# A nanobody against the sheet face of a Phytoactinopolyspora polyketide cyclase

The binder covered a face of β-strands on a polyketide cyclase from Phytoactinopolyspora, along with the edge of a nearby helix. This surface mixes arginines and acidic side chains with small nonpolar residues.

Target sequence: MRSRAFRLRTRWLIDDERQRCWEFLTAPGQRWRDWWPRLQEIHVDRADDLVGSEARCVWRSPIGYRVRTDLKLVDVVAEKRVELSVRGDVTGGAVVEFAAGSSGGTLIDVALELTPAARWMRLTTPVLRPLFMFGHRVVMRGGERGMNAVLVGRRAVD

Starting nanobody (VHH): EVQLQASGGGLVQAGGSLRLSCAASGSRILRISWAWYRQSPGKERELVAKSRFGNTDYADSVKGRFTISNDAAKNTVDLQMNSLKPEDTAVYYCNAGVWNLWVPDPDPDDVWGQGTQVTVSS

The predicted pose of the binder on its target:
Amino acid sequence: MRSRAFRLRTRWLIDDERQRCWEFLTAPGQRWRDWWPRLQEIHVDRADDLVGSEARCVWRSPIGYRVRTDLKLVDVVAEKRVELSVRGDVTGGAVVEFAAGSSGGTLIDVALELTPAARWMRLTTPVLRPLFMFGHRVVMRGGERGMNAVLVGRRAVD
Amino acid sequence: EVQLQASGGGLVQAGGSLRLSCAASGSRILRISWAWYRQSPGKERELVAKSRFGNTDYADSVKGRFTISNDAAKNTVDLQMNSLKPEDTAVYYCNAGVWNLWVPDPDPDDVWGQGTQVTVSS
């Protein structure tokens, strides 16, 4: 039986300007683990013009399982859109879009289409699909909250 | 809503080249793929090339001769067709796979452009 793809949408509301959000997420030497709680490991190989940049990540779910993802930037429109390919325990891709929100904030929409690739995931997904979807939601909420906390904190000190 | 506009078709001698282009317009869409299809007289529409998340796939009959590429800044996709043969004569259609951000758990929709005629003379 083939594993059905996960088609997941997340919207972050970030309390800062779109340009600053972009600069934060694309900053050279960004310390991702300082603010993204479920990101256990990350190794970034940044390309000069961003396209072709890679990140090898290990994500820790709220119940303890780990998901390895190898991300590659395949297309970039500055301050507007990023497209990623994903390999590892899951395969597929992601699109990230940035838009101005009301009241001067930023909307960051993340759409993922991911298929289980690791044997343990493929074999368990028919039963554990809701758990995997819940874990994803927790990871993404942590990122939203962490990014907000950093950006708001910088403005409060300044 | 999304609209696709294709251009670049025409008449070319065998062995020649053409470049097709397709531009998407409209707001607030999440495009996840581009594709080119073609339809010869009396035949069903067939996939020629597809691009999705940085992966490309080609029909066997065009591998090595055709190249799909996109420009995310211009929101366009191109099909470079080299070493054209009379059998490549067809109406070519661009296609975009899109998600509607306002629908929970979306299935991708296909959006089609109008066809552009390519004719390869012997």
């Amino acid at each position: 039986m083939r594993s059905r793809a996960f088609r997941l949408r997340t919207r972050w509301l970030i309390d800062d300007e779109r340009q600053r959000c972009w600069e934060f997420l694309t900053a050279p030497g960004q310390r991702w683990r300082d603010w993204w709680p479920r990101l256990q490991e990350i190794h970034v190989d940044r390309a000069d013009d961003l396209v072709g940049s890679e990140a090898r990540c290990v994500w820790r779910s709220p119940i303890g399982y780990r998901v390895r993802t190898d991300l590659k930037l395949v297309d970039v429109v500055a301050e507007k859109r990023v497209e990623l390919s994903v390999r590892g325990d899951v395969t597929g891709g992601a699109v990230v879009e940035f838009a101005a929100g009301s009241s001067g904030g930023t909307l960051i929409d993340v759409a993922l289409e991911l298929t289980p690739a690791a044997r343990w995931m493929r074999l368990t997904t028919p039963v554990l699909r809701p758990l995997f979807m819940f874990g994803h939601r927790v990871v993404m909420r942590g990122g939203e909250r962490g990014m907000n906390a950093v950006l708001v904190g910088r403005r409060a000190v300044d | 809503e999304v609209q696709l506009q294709a251009s670049g078709g025409g008449l070319v001698q065998a062995g020649g080249s053409l470049r097709l282009s397709c531009a998407a317009s409209g707001s607030r869409i999440l495009r996840i793929s581009w594709a080119w299809y073609r339809q010869s007289p009396g035949k069903e529409r067939e996939l020629v090339a597809k691009s999705r998340f940085g992966n490309t796939d080609y029909a066997d009959s065009v591998k090595g001769r055709f190249t799909i590429s996109n420009d995310a800044a211009k929101n366009t996709v191109d099909l470079q067709m080299n070493s054209l043969k009379p059998e490549d004569t067809a109406v070519y259609y661009c296609n975009a796979g899109v998600w509607n951000l306002w629908v929970p758990d979306p299935d991708p929709d296909d959006v089609w452009g109008q066809g552009t005629q390519v004719t390869v003379s012997s």

All structures were computed, and so was each verdict on whether a change strengthened, weakened or preserved binding; nothing was measured. Each trial was compared with the baseline, the best design up to that point. Residues are numbered sequentially along each chain, not by an antibody scheme.

## 1. L30V

L30V, in CDR1, scored level with the starting design and was not kept. Neither version could be placed reliably on the target, so the tie said little about the shorter side chain.

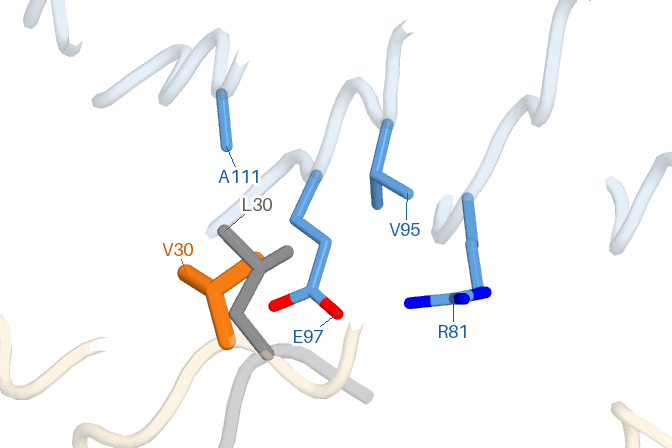
L30V near target Arg81, Val95, Glu97 and Ala111, with the old side chain in gray, the new in orange and the target in blue. Each close-up shows one of several predicted models, with close polar atoms joined by dashes; the text goes by what most predictions agree on, which may be fewer bonds.

## 2. L101G

With L101G in CDR3, predicted affinity rose, and the variant became the baseline. The nanobody now took a defined position, with the backbone of Gly101 hydrogen-bonded to target Arg9. Removing the leucine may have given the loop the room or flexibility to approach the strand.

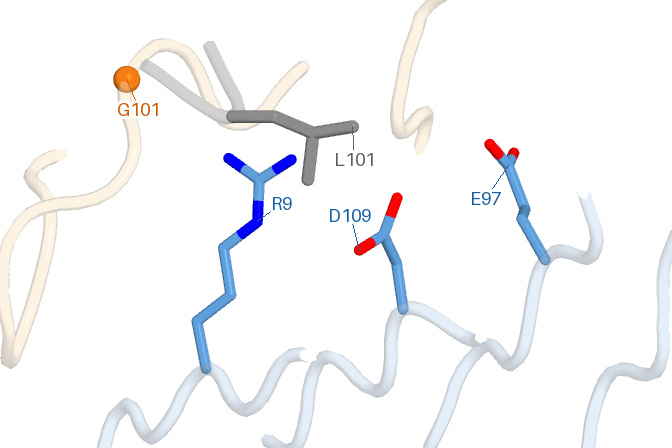
L101G with target Arg9, Glu97 and Asp109.

## 3. L30R

L30R was predicted to bind more weakly and was dropped. Binder Leu30 had rested against target Arg9, Val95, Glu97 and Ala111, whereas the arginine variant had no dependable placement. A long cation probably suited this partly nonpolar patch beside Arg9 poorly, despite the nearby glutamate.

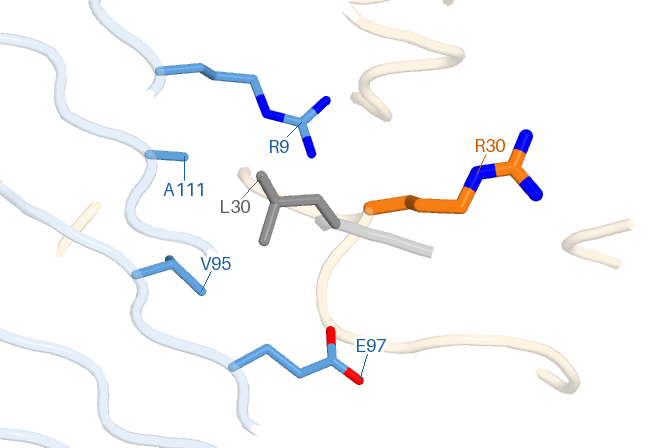
L30R among target Arg9, Val95, Glu97 and Ala111.

## 4. P106G

The CDR3 change P106G outperformed the baseline in silico and was carried forward. Proline and glycine both only grazed target Arg7. Elsewhere, framework Ala73 gained contact with target Val77 and binder Asp105 with target Met133, while binder Pro108 left Arg7. Releasing the proline's constraint on the backbone may have let the nanobody settle differently.

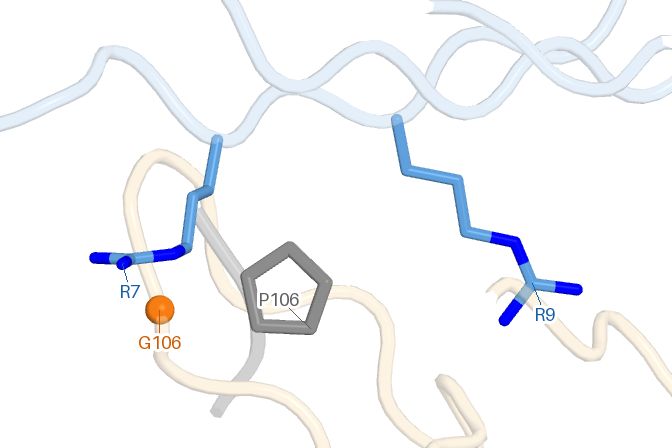
P106G beside target Arg7 and Arg9.

## 5. V103T

Predicted binding was essentially unchanged by V103T, and the baseline stood. Val103 in CDR3 had no consistent partner, and threonine only brushed target Arg9, so its hydroxyl appeared to add little.

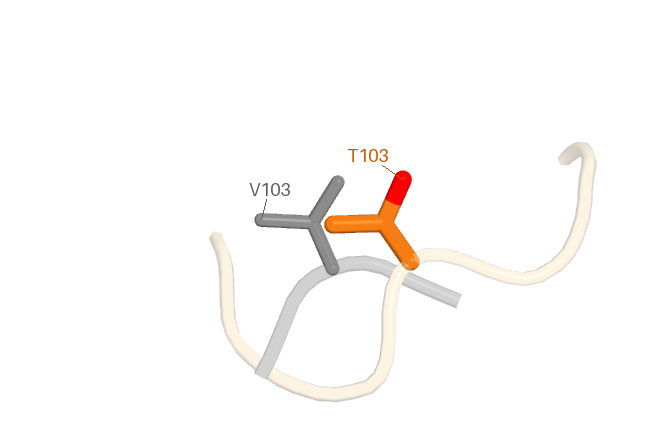
V103T, with no target residue near enough to draw.

## 6. D105K

Predicted affinity fell sharply with D105K, which was discarded. Asp105 in CDR3 had formed salt bridges with target Arg4 and Arg129, hydrogen-bonded to the Arg7 backbone through both main chain and side chain, and leaned on Met133. With lysine, no reliable complex emerged, most likely because a positive charge now faced those arginines.

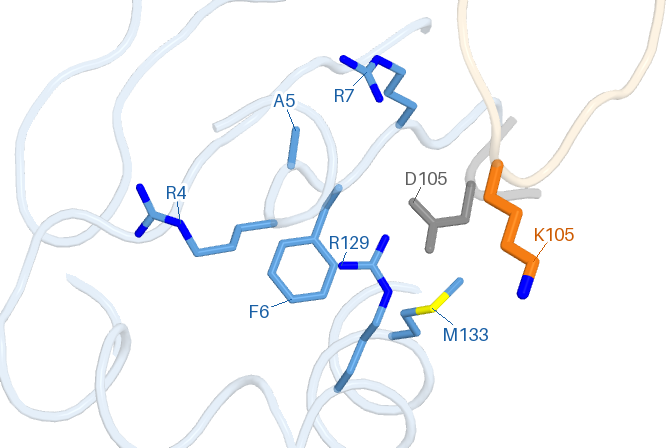
D105K with target residues including Arg4, Arg7, Arg129 and Met133.

## 7. N100T

N100T performed much like the baseline in silico and was left out. Either residue at this CDR3 position made only glancing contact with target Arg9. Binder Trp99 lost its contact with target Leu8 and its backbone hydrogen bond to Arg9, at no evident cost.

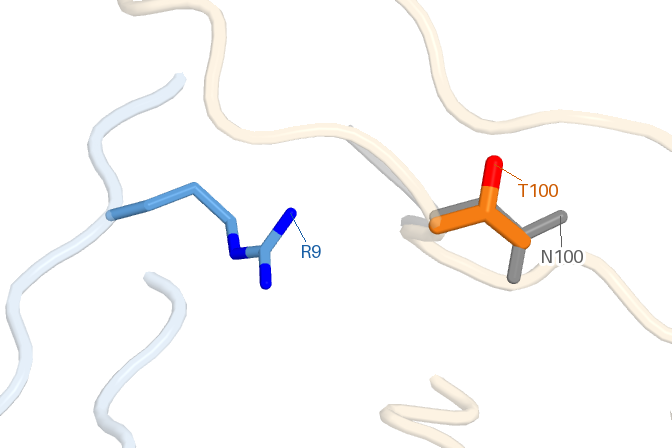
N100T next to target Arg9.

## 8. R28K/F53V/D105S

R28K/F53V/D105S scored far below the baseline and was rejected. In CDR1, Arg28 had paired with target Asp109 and touched Ala99, though it lay near the like charge of Arg11. In CDR2, Phe53 had covered target Glu83, Gly92, Gly93, Ala94 and Glu113. Serine could not reproduce the salt bridges of binder Asp105. The variant lacked a trustworthy placement, and the loss could not be assigned to any one change.

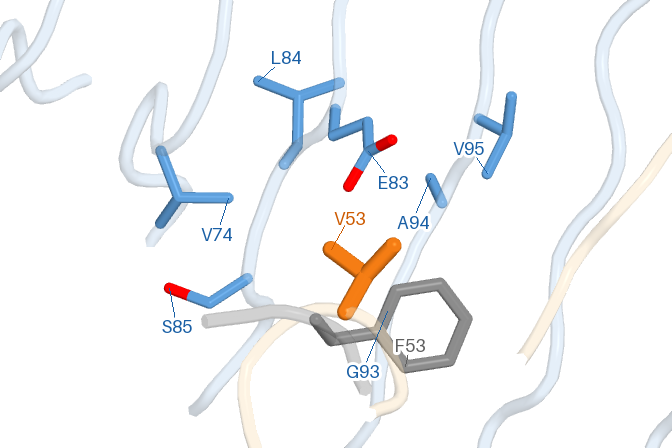
F53V with target residues including Glu83, Gly93, Ala94 and Val95.

## 9. W99F/W102R

Predicted binding was stronger with W99F/W102R in CDR3, giving a new baseline. Phe99 kept the tryptophan's contacts with target Arg7 and Ala111 but not those with Leu8 and Arg9. Binder Trp102 had lain against target Arg9 and Arg11, whereas Arg102 found no lasting partner. Binder Gly101 also lost its hydrogen bond to Arg9. These losses did not explain the gain, and neither change was tested alone.

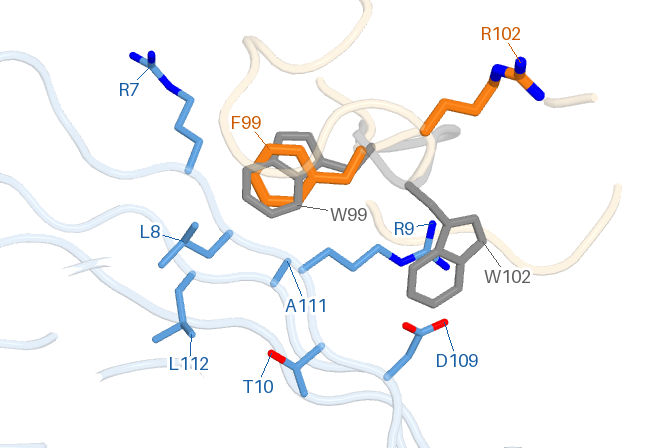
W99F/W102R with target residues including Arg7, Leu8, Arg9 and Ala111.

## 10. P104A

P104A left predicted affinity about where it was and was not adopted. The CDR3 proline had skimmed target Arg7, and alanine lightly touched Arg7, Leu8 and Arg9. A main-chain hydrogen bond appeared between binder Gly106 and target Arg7, without a clear benefit.

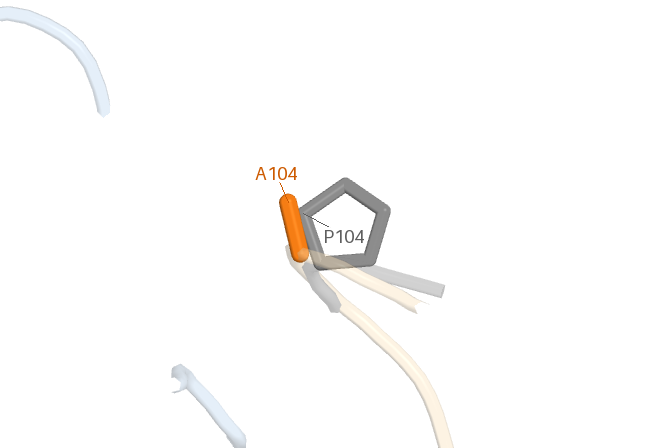
P104A, with no target residue within drawing range.

## 11. L30I/F99W/P104G

L30I/F99W/P104G was predicted to bind more tightly, and all three changes entered the baseline. Ile30 met target Val95, Glu97 and Asp109, giving up the leucine's contacts with Arg9 and Ala111, while the restored Trp99 reached Arg9 again. Binder Gly104 and Gly106 bonded backbone to backbone with target Arg9 and Arg7, respectively. Glycine has the amide hydrogen that proline lacks and more freedom to turn, which may have helped CDR3 align with the strand, but its share of the gain was not isolated.

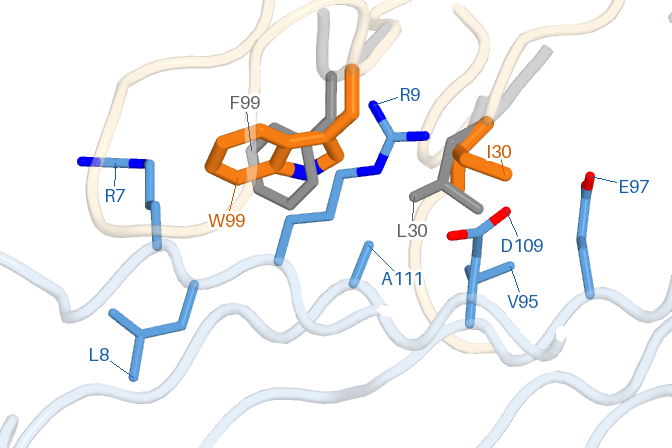
L30I/F99W with target residues including Arg7, Arg9, Val95, Glu97 and Asp109.

## 12. R31E

R31E, in CDR1, underperformed in silico, so arginine stayed. Both residues hydrogen-bonded through the backbone to target Arg81. Glutamate turned a like-charge pairing with Arg81 into a salt bridge but brought its own charge close to target Glu97. That repulsion may have outweighed the new bridge.

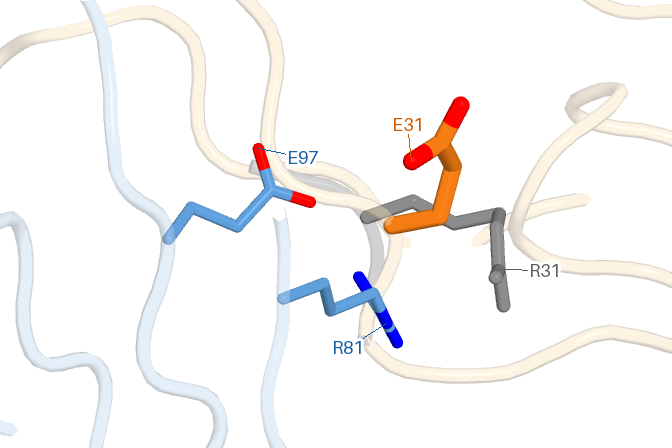
R31E with target Arg81 and Glu97.

## 13. R52K

R52K, in CDR2, scored above the baseline and replaced it. Lysine preserved the salt bridge to target Glu113, although it sat near the positive Arg7. Binder Ile32 shifted from target Val95 to Ala111, and binder Phe53 traded packing against Glu83 for Gly92. The slimmer cation perhaps allowed its neighbours a better fit.

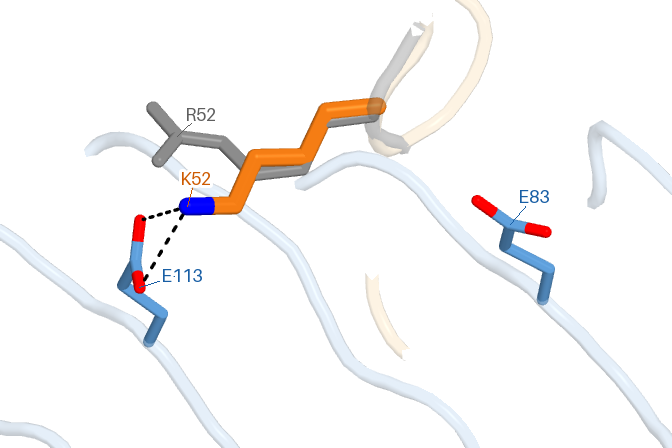
R52K near target Glu83 and Glu113.

## 14. I30L

Predicted affinity fell with the reversion I30L, and isoleucine was retained. Leucine kept the contacts with target Glu97 and Asp109 and added Arg9 and Ala111, while binder Ile32 moved from Ala111 back to Val95. Broader contact was thus no advantage, and the β-branched isoleucine may have arranged CDR1 more favorably.

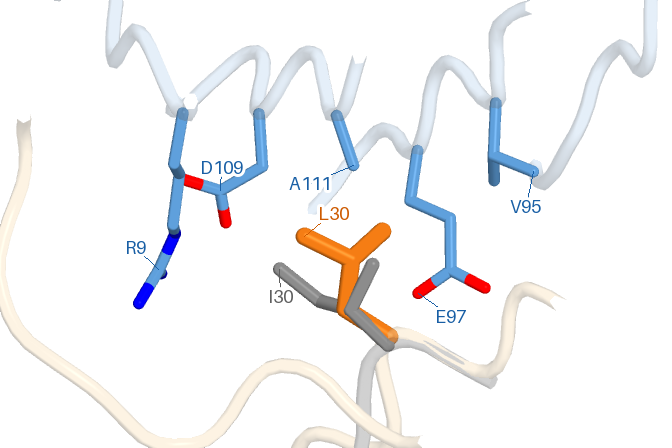
I30L among target Arg9, Val95, Glu97, Asp109 and Ala111.

## 15. N100Y/G101P/V103T

N100Y/G101P/V103T roughly matched the baseline in silico and was not taken forward. The original CDR3 residues had made little or no contact. Tyr100 and Thr103 formed backbone hydrogen bonds to target Arg9, and Pro101 grazed Arg11. Binder Arg28 gained a salt bridge to target Glu97, and binder Ile30 and Ile32 reached Val95. However, Ile32 left target Ala111 and binder Gly104 lost its backbone pairing with Arg9, so gains and losses may have cancelled.

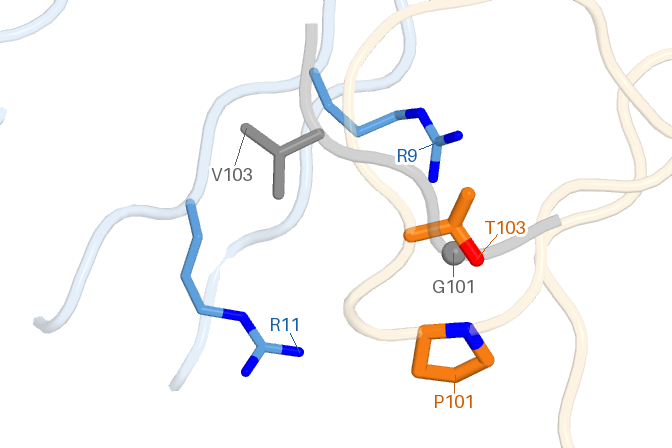
G101P/V103T near target Arg9 and Arg11, with the old binder laid onto the new pose.

## 16. F53K

Predicted binding was far weaker with F53K, and the change was abandoned. Binder Phe53 had lain over target Gly92, Gly93, Ala94 and Glu113, its backbone hydrogen-bonded to Glu83. The lysine variant could not be positioned with confidence. Glycines leave the backbone exposed, and a flat ring probably covered it much better than a flexible, charged chain could.

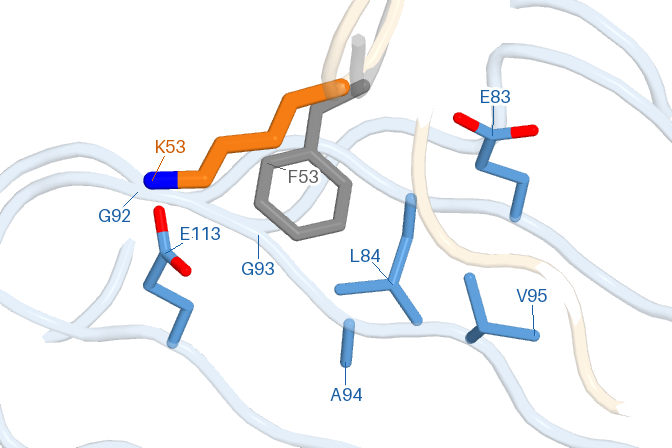
F53K laid onto the earlier design's pose, with target residues including Glu83, Gly92, Gly93, Ala94 and Glu113.

## 17. G97Q

G97Q made no appreciable difference to predicted binding, and glycine remained. Neither residue, near the start of CDR3, engaged the target consistently.

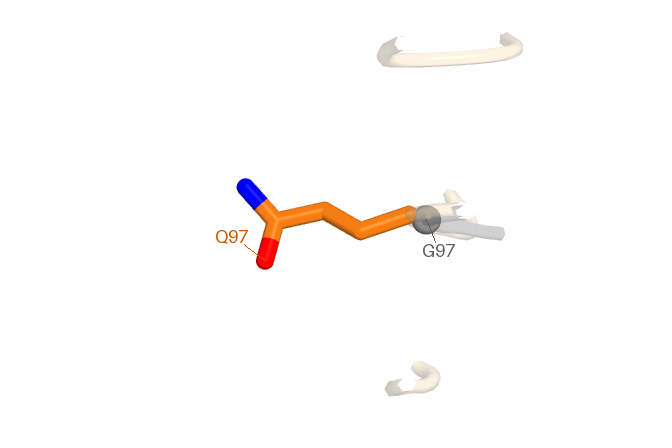
G97Q, with no target residue close enough to show.

## The resulting design and what the target favored

The best design was the baseline set in trial 13. It carried L30I/R52K/L101G/W102R/P104G/P106G, scored far above the start and had a confidently modelled interface.

Final sequence: EVQLQASGGGLVQAGGSLRLSCAASGSRIIRISWAWYRQSPGKERELVAKSKFGNTDYADSVKGRFTISNDAAKNTVDLQMNSLKPEDTAVYYCNAGVWNGRVGDGDPDDVWGQGTQVTVSS

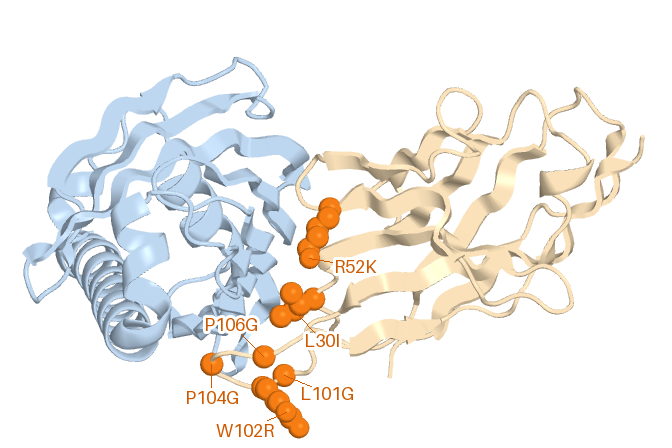
The whole final complex, with the target in pale blue, the binder in pale orange and side chains that differ from the start as orange spheres.

The predictions most clearly favored an acidic residue at binder position 105, facing target Arg129 and the Arg7 backbone, and an aromatic ring at position 53, over target Gly92 to Ala94. Lysine at either position caused a large computed loss. They also favored glycine at CDR3 positions 101 and 106, and possibly 104, with the backbones of Gly104 and Gly106 pairing with target Arg9 and Arg7.

Around these anchors, the models preferred isoleucine to leucine at binder position 30, and lysine to arginine at position 52, opposite target Glu113. Binder Arg28 bridged to target Asp109 and binder Trp99 lay against Arg9, though neither was varied alone. The predictions argued against arginine at position 30 and glutamate at position 31, where target residues of both charges lay close by. The changes tried at binder positions 97, 100 and 103 offered no predicted advantage.